Client: What is the target, and where does the binder sit?

Consultant: It is the flagellar protein FliJ, and the site is a helical surface mixing charged and hydrophobic side chains. All structures and binding effects here are computed, not measured.

Client: The target sequence is: MRFRYSMQKIVDLKGSEKSMAEWEYAASLGRLRAEEERLEQLLNERESVESRLVAASSEPIPLSELLTLQQYIDVLNERIRRQRNGVETAADQAGECRNRLKDRMVDEKVWLNAREKALVRFRTEWLAKEQNELDEIAITRAAAAASG

The starting nanobody, numbered sequentially along its chain, is: QVQLQESGGGLVMTGGSLRLSCAVSGRTLSTADRAWFRQAPGKEREFVSGMSWSDGSTYSADSVKDRFTISRDKTKNTVYLQMNSLKPEDTAVYYCAAIQGFDEKFLSKPIMYQYWGQGTQVTVSS

Here is the predicted structure of the unmutated complex.
Amino acid sequence: MRFRYSMQKIVDLKGSEKSMAEWEYAASLGRLRAEEERLEQLLNERESVESRLVAASSEPIPLSELLTLQQYIDVLNERIRRQRNGVETAADQAGECRNRLKDRMVDEKVWLNAREKALVRFRTEWLAKEQNELDEIAITRAAAAASG
Amino acid sequence: QVQLQESGGGLVMTGGSLRLSCAVSGRTLSTADRAWFRQAPGKEREFVSGMSWSDGSTYSADSVKDRFTISRDKTKNTVYLQMNSLKPEDTAVYYCAAIQGFDEKFLSKPIMYQYWGQGTQVTVSS
Repeated sequence: MRFRYSMQKIVDLKGSEKSMAEWEYAASLGRLRAEEERLEQLLNERESVESRLVAASSEPIPLSELLTLQQYIDVLNERIRRQRNGVETAADQAGECRNRLKDRMVDEKVWLNAREKALVRFRTEWLAKEQNELDEIAITRAAAAASG
Repeated sequence: QVQLQESGGGLVMTGGSLRLSCAVSGRTLSTADRAWFRQAPGKEREFVSGMSWSDGSTYSADSVKDRFTISRDKTKNTVYLQMNSLKPEDTAVYYCAAIQGFDEKFLSKPIMYQYWGQGTQVTVSS
């Protein structure tokens, strides 16, 4: 039994397109993770400075130190705002890559299903041909035995 | 660092119960949707159950939906998998996964998920 799908080059192309989309999506997730890590670092740093301010409410510190800590929190808040925008942009890009991957997965599935249907038809026809040949052999043998 | 940490695995007799937990550390994933996957030796990672974090909608594989229940504690950023009536076929490493935005058509596709835990072993003996 030898099945050769006439459209195999298209199946292969769709598989390659899906693999490329997988790689692009993985790369976009890497970029998104990097942006999220930068944001997490800024949030952790702000929390550290805020903890110092809370500790200062329990003990006297110079006014100049208090103002310096507050000014640094203002700087961190602006950096956090910009970094949140960076995360949002990276997330949007990852969503676009994910949608392209979904499309390529659907495209490949369509062609794999078409090939499976062709294979089923081929098997059915091959089995029917084999049964007809076996029936003809049996008829020929019965005829030979009766004549001989 | 963004991390998912599973716990609650172990050895249990057939018919027994376990409750798995997955805690998310890191503030950037607090709203992500969560799912449980499992992987038995020599098999591909398969979807078990998932939850939309915002509205609490749940999804489960047909093979476990009558026995496993996914739930959450939003204040602890923790998702749970209650596994009842365990069978030897449930033996696997169970993984927690997270994604910003479920898509019902692709729930079972591991490549869609952005973050993964290290996994916790569940062994069900007869």

In the first trial, is the Arg27Lys/Phe106Trp variant worse at binding than this starting parent?

Consultant: No, it is predicted to be better and becomes the parent. In CDR1, Lys27 keeps arginine's contacts with target Leu43, Asn44 and Glu47, and its backbone bond to Glu40, but loses the Glu40 salt bridge. In CDR3, the larger Trp106 still covers target Lys102 and Met105 and also reaches Val106. Binder Val2 gains contact with target Glu37 and Glu40. Either change could be responsible.

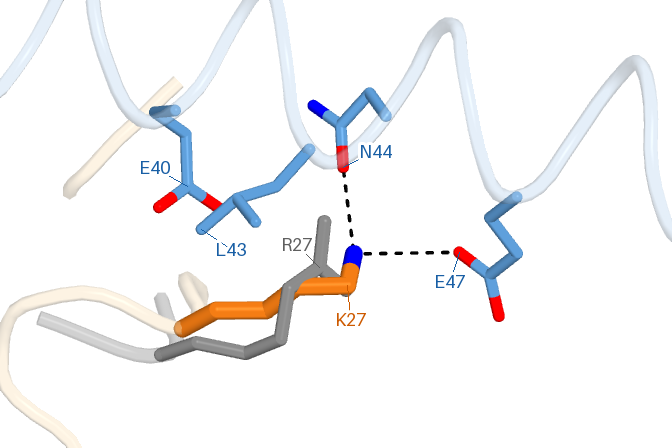
Arg27Lys beside target Glu40, Leu43, Asn44 and Glu47, with the old side chain gray, the new one orange and target residues blue. Each close-up shows one of several predicted models, with close polar atoms joined by dashes; the description keeps to bonds found in a majority of the models.

Client: After Lys27Gly/Tyr115Asp, does the binder attach better?

Consultant: No, it is predicted to attach far less well, with no reliable placement. Glycine cannot replace Lys27's salt bridge to target Glu47. Binder Tyr115, in CDR3, lies against target Arg33 and hydrogen-bonds to Glu36; aspartate would remove the ring and probably repel that glutamate.

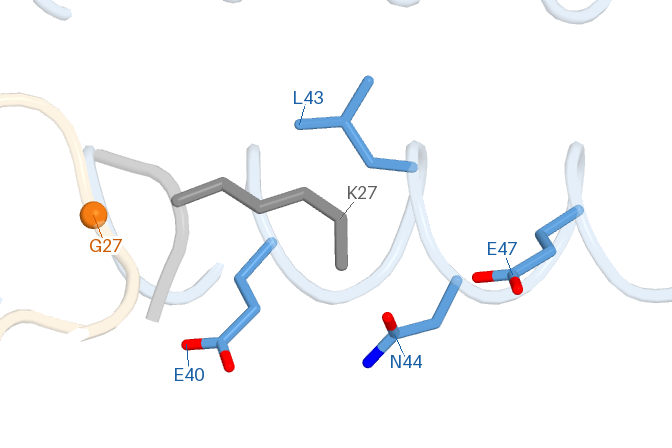
Lys27Gly with target Glu40, Leu43, Asn44 and Glu47.

Client: Does Thr28Trp/Leu29Met/Met112Glu give better affinity than the parent has?

Consultant: No, predicted affinity is far poorer, and the pose is uncertain. Binder Thr28 fits against target Glu36, Leu39 and Glu40, where tryptophan may be too bulky, while binder Leu29 only grazes Glu36. In CDR3, Met112 rests on target Arg98 and Lys102. Glutamate could complement their charges but would sacrifice hydrophobic contact with their long stems.

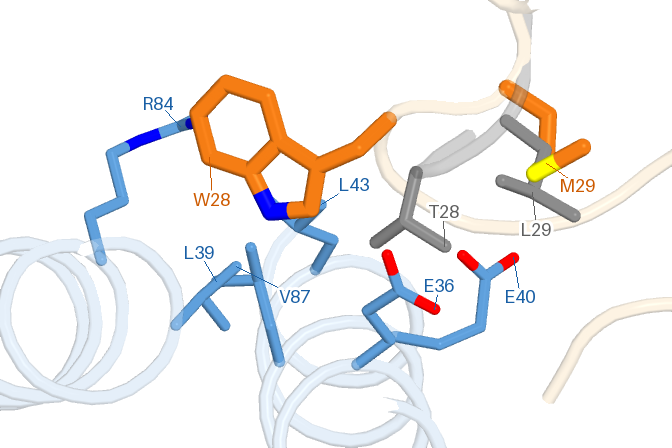
Thr28Trp and Leu29Met, laid onto the parent's pose, near target Glu36, Leu39, Glu40 and Leu43.

Client: Is Asp103Trp/Ile111Leu deleterious to binding?

Consultant: Yes, severely so in the prediction, which finds no convincing complex. Tryptophan cannot make the salt bridge between binder Asp103 and target Lys102. Leucine also reshapes the CDR3 side chain that touches target Leu101. Losing the charge seems the bigger disruption, but that is an inference.

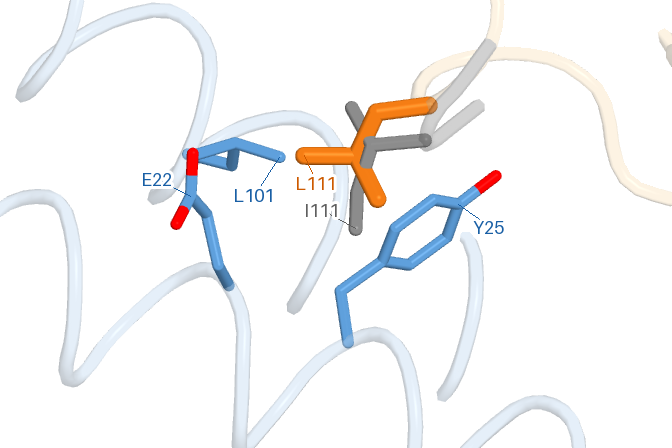
Ile111Leu with target Glu22, Tyr25 and Leu101.

Client: Does Thr28Ser/Trp106Phe hurt binding?

Consultant: Yes, it hurts predicted binding. Without threonine's methyl group, binder Ser28 only brushes target Glu36, losing the packing on Leu39 and the hydrogen bonds to Glu40. Phe106 no longer reaches target Val106, and binder Val2 loses its contacts. Binder Met112 regains target Met105, which apparently does not compensate.

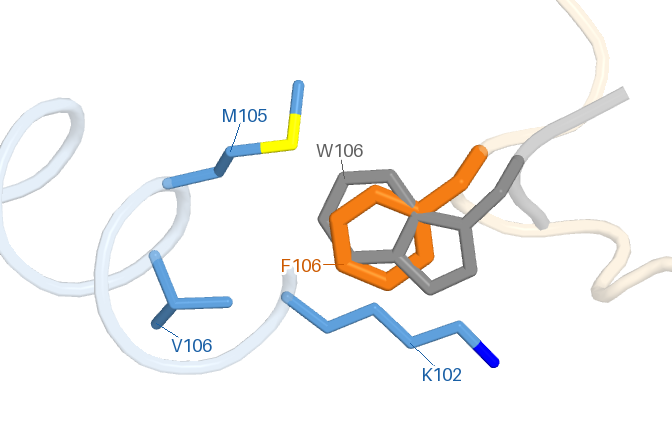
Trp106Phe with target Lys102, Met105 and Val106.

Client: Does Ile99Tyr/Tyr115Arg reduce binding?

Consultant: Yes, the model has it falling sharply and cannot place the binder with confidence. Binder Ile99, in CDR3, touches target Arg98, and a ring may not fit there. Arginine at binder position 115 could pair with target Glu36, but would put a positive charge where tyrosine lies against Arg33.

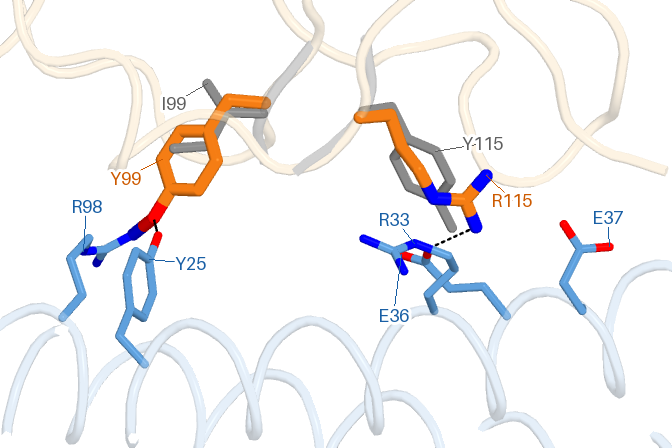
Tyr115Arg and Ile99Tyr near target Arg33, Glu36 and Arg98.

Client: Is the Ala32Leu/Gln100Arg/Met112Phe variant a worse binder than the parent?

Consultant: No, it is predicted to be better, and all these changes carry forward. Binder Arg100 keeps the backbone bond to target Arg98 and adds a salt bridge to Glu36. Phe112 retains methionine's contacts and extends its packing to target Tyr25, Leu101 and Met105, a patch well suited to an aromatic ring. Binder position 32, in CDR1, has no stable target contact before or after. The CDR3 changes are the likelier contributors, though neither is isolated.

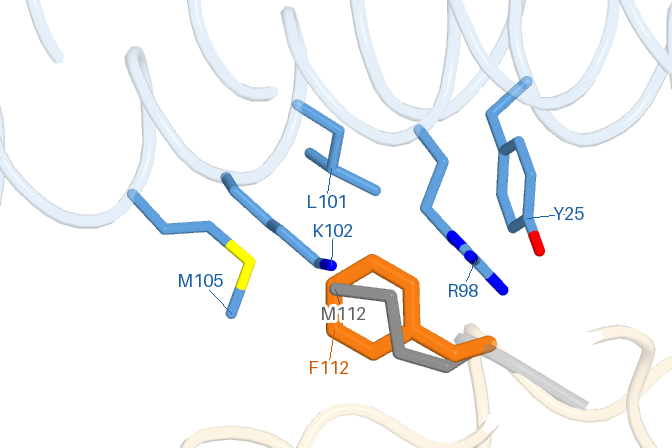
Met112Phe among target Tyr25, Arg98, Leu101, Lys102 and Met105.

Client: Does the binder attach better after Gly26Ser/Thr28Tyr/Arg100Lys?

Consultant: No, it is predicted to attach less well. Binder Ser26 gains a hydrogen bond to target Glu40. Tyr28 gives up threonine's side-chain bond to Glu40 but bonds to Glu36 and reaches Val87. Meanwhile, the shorter Lys100 loses the Glu36 salt bridge, and binder Gln114 loses target Leu32 and Glu36. The losses seem to outweigh the gains.

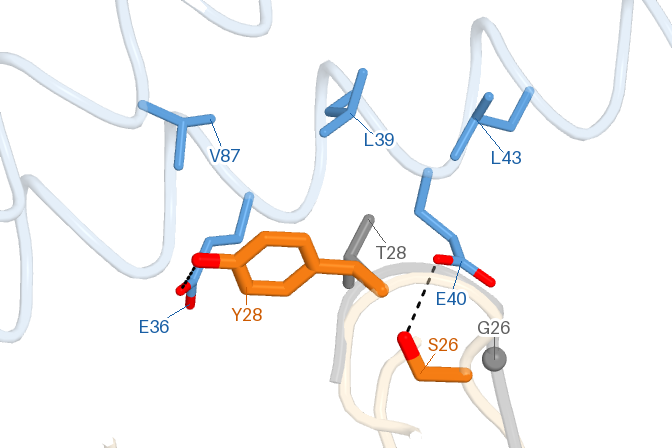
Thr28Tyr and Gly26Ser near target Glu36, Leu39, Glu40 and Val87.

Client: Does Lys27Arg/Gly101Arg/Ile111Asn improve affinity over the parent?

Consultant: No, computed affinity is far poorer, with no trustworthy pose. Binder Gly101 bonds through its backbone to target Arg98, so arginine there could bring crowding and repulsion. Asn111 would put a polar group against target Leu101. Arg27 keeps the positive charge facing target Glu47, although its shape differs.

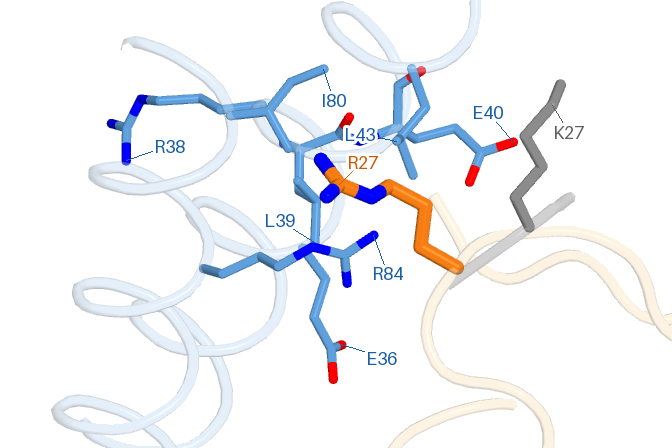
Lys27Arg, laid onto the parent's pose, near target Glu36, Leu39, Glu40 and Leu43.

Client: Is Lys27Arg/Trp106Phe deleterious?

Consultant: Yes, strongly, according to the prediction. Binder Arg27 keeps target Leu43 and Asn44 but loses Glu40 and the Glu47 salt bridge, while Phe106 again falls short of target Val106. Arginine does reach Glu47 in the starting design, so its fit probably depends on context. This reversal supports keeping Lys27 and Trp106 together, without separating their contributions.

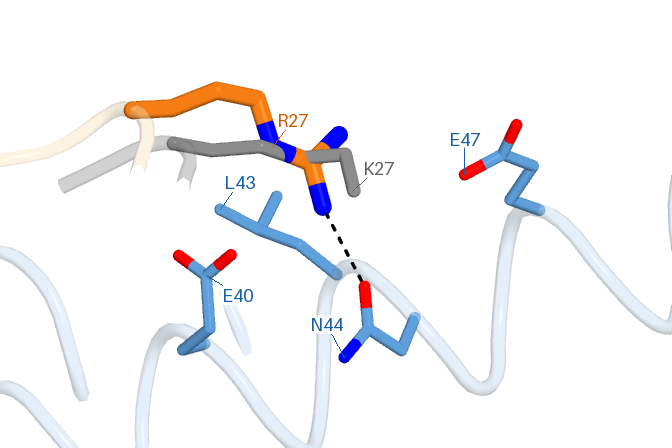
Lys27Arg with target Glu40, Leu43, Asn44 and Glu47.

Client: Does Thr28His/Gln114Tyr hurt binding?

Consultant: Yes, predicted binding suffers badly, and the binder's position is unresolved. In the parent, Gln114 of CDR3 lies along target Leu29, Leu32 and Arg33 and hydrogen-bonds to Glu36, while Thr28 nestles against Leu39 and Glu40. Rigid rings may be unable to reproduce those close fits.

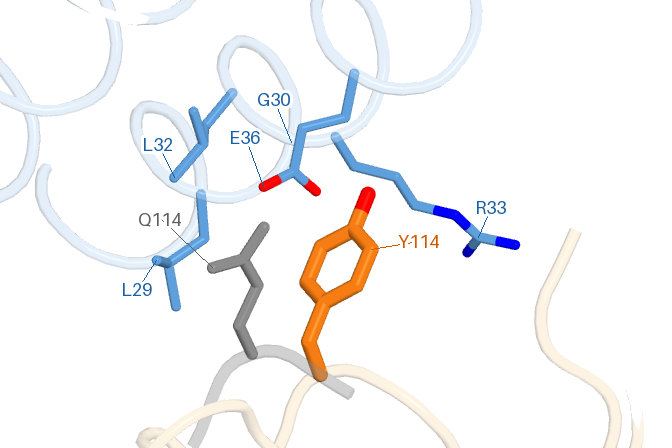
Gln114Tyr with target Leu29, Leu32, Arg33 and Glu36.

Client: Does Ile99Phe/Tyr115Ser reduce binding?

Consultant: Yes, a large drop is predicted, with no dependable pose. Binder Ile99 now only skims target Arg98, so phenylalanine adds bulk at the margin. Serine keeps a hydroxyl but is probably too short to replace Tyr115 against target Arg33 and Glu36. Each loss of this tyrosine goes badly, though always alongside another change.

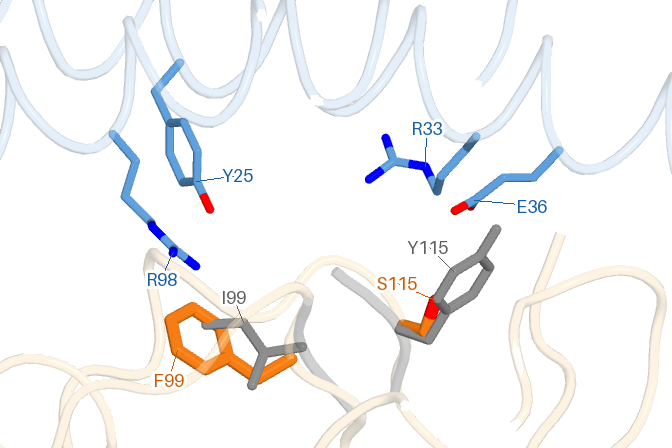
Tyr115Ser and Ile99Phe, laid onto the parent's pose, near target Arg33, Glu36 and Arg98.

Client: Is the Ile111Tyr/Gln114Ala variant worse at binding than the parent?

Consultant: Yes, far worse in the model. Binder Tyr111 touches target Glu22 instead of Leu101. Ala114 keeps only target Leu29, giving up Leu32, Arg33 and the Glu36 hydrogen bond. Glutamine's length and polar tip plausibly suit this half-hydrophobic, half-charged spot.

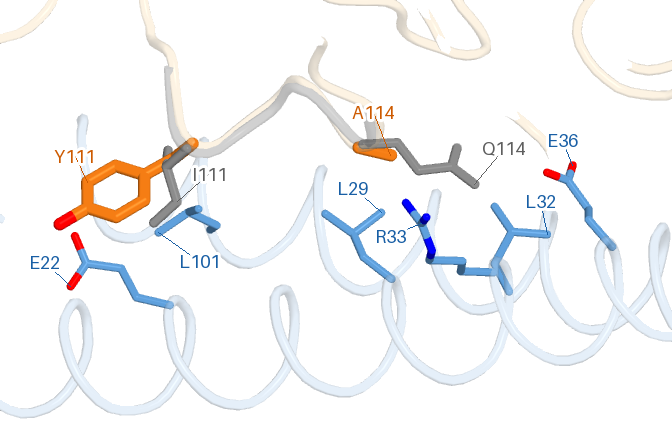
Gln114Ala and Ile111Tyr near target Glu22, Leu29, Leu32, Arg33, Glu36 and Leu101.

Client: After Lys105Asn/Lys109Ile, does the binder attach better?

Consultant: Yes, it is predicted to attach better, and this becomes the parent. In CDR3, Ile109 rests on target Met105 as lysine does, but offers an uncharged, hydrophobic partner. Binder position 105 has no persistent target contact either way. Removing positive charge near target Lys102 might help too. The contacts alone do not explain the gain, and binder Ile111 even loses target Leu101.

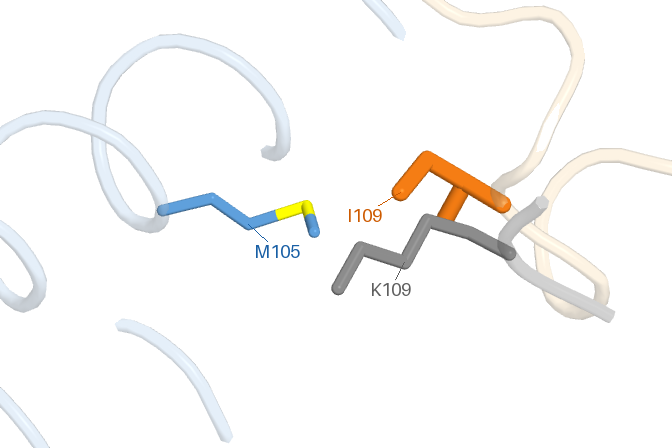
Lys109Ile beside target Met105.

Client: Does Ile99Trp/Phe112Tyr give better affinity?

Consultant: No, expected affinity is far poorer. Binder Trp99 makes no lasting target contact. Tyr112 keeps most of phenylalanine's partners but loses target Met105, perhaps because its hydroxyl suits that hydrophobic patch poorly. So small a contact change hardly explains the drop; tryptophan may also disturb the loop.

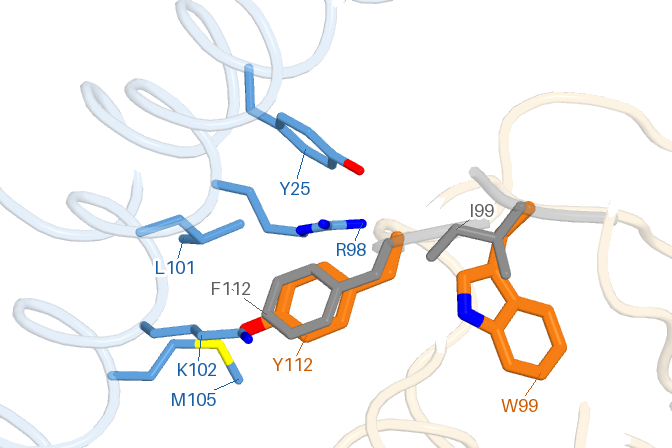
Phe112Tyr and Ile99Trp among target Tyr25, Arg98, Leu101, Lys102 and Met105.

Client: Is Ile99Val/Ile109Leu deleterious?

Consultant: Yes, it is predicted to be deleterious. Binder Val99 still grazes target Arg98, Leu109 still rests on target Met105, and binder Asp103 even gains packing on target Lys102. The contacts leave this result unexplained, though side-chain shape may matter.

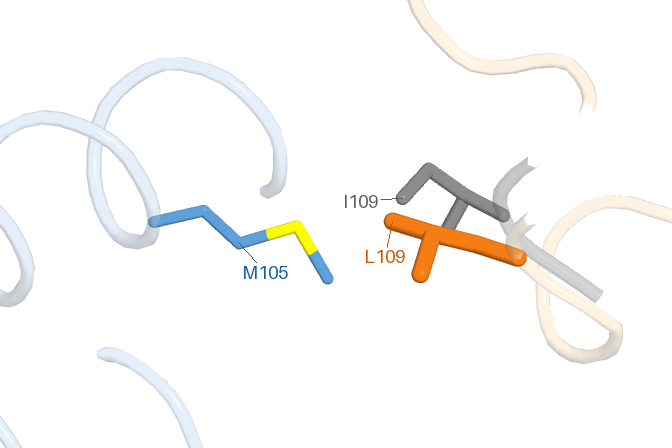
Ile109Leu beside target Met105.

Client: Which design is best overall?

Consultant: It is the one carrying Arg27Lys/Ala32Leu/Gln100Arg/Lys105Asn/Phe106Trp/Lys109Ile/Met112Phe. It is predicted to bind far better than the start, with moderate confidence in its interface.

Its sequence is: QVQLQESGGGLVMTGGSLRLSCAVSGKTLSTLDRAWFRQAPGKEREFVSGMSWSDGSTYSADSVKDRFTISRDKTKNTVYLQMNSLKPEDTAVYYCAAIRGFDENWLSIPIFYQYWGQGTQVTVSS

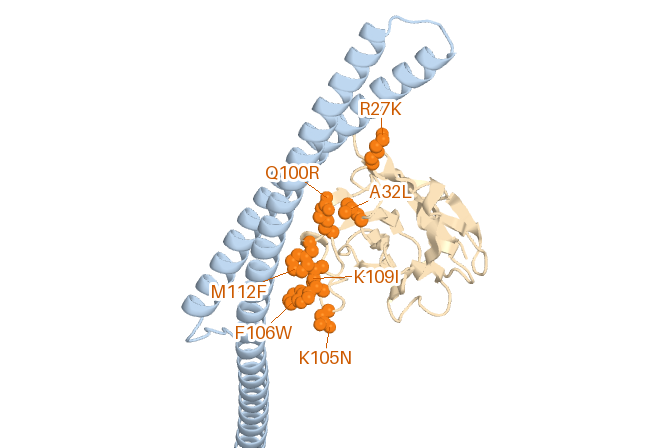
The final complex, with the target pale blue, the binder pale orange and side chains that differ from the start as orange spheres.

Client: So what does this target want from a binder?

Consultant: The predictions favor positive and polar partners for its acidic stretch: binder Lys27 for target Glu47 and Asn44, compact Thr28 for Glu40, and Arg100 for Glu36. Binder Tyr115 spans target Arg33 and Glu36, with Gln114 alongside on Leu29.

Around target Tyr25, Leu101, Met105 and Val106, they favor hydrophobic cover from binder Phe112, Trp106 and Ile109. At the basic rim, binder Asp103 pairs with target Lys102, and Gly101 offers its backbone to Arg98.

They disfavor variants with rings at binder positions 28 or 99, polar replacements at 111 or 112, or the loss of Gln114 or Tyr115. Even conservative swaps can lower predicted binding. Since every trial combines changes, these preferences for individual positions remain inferences.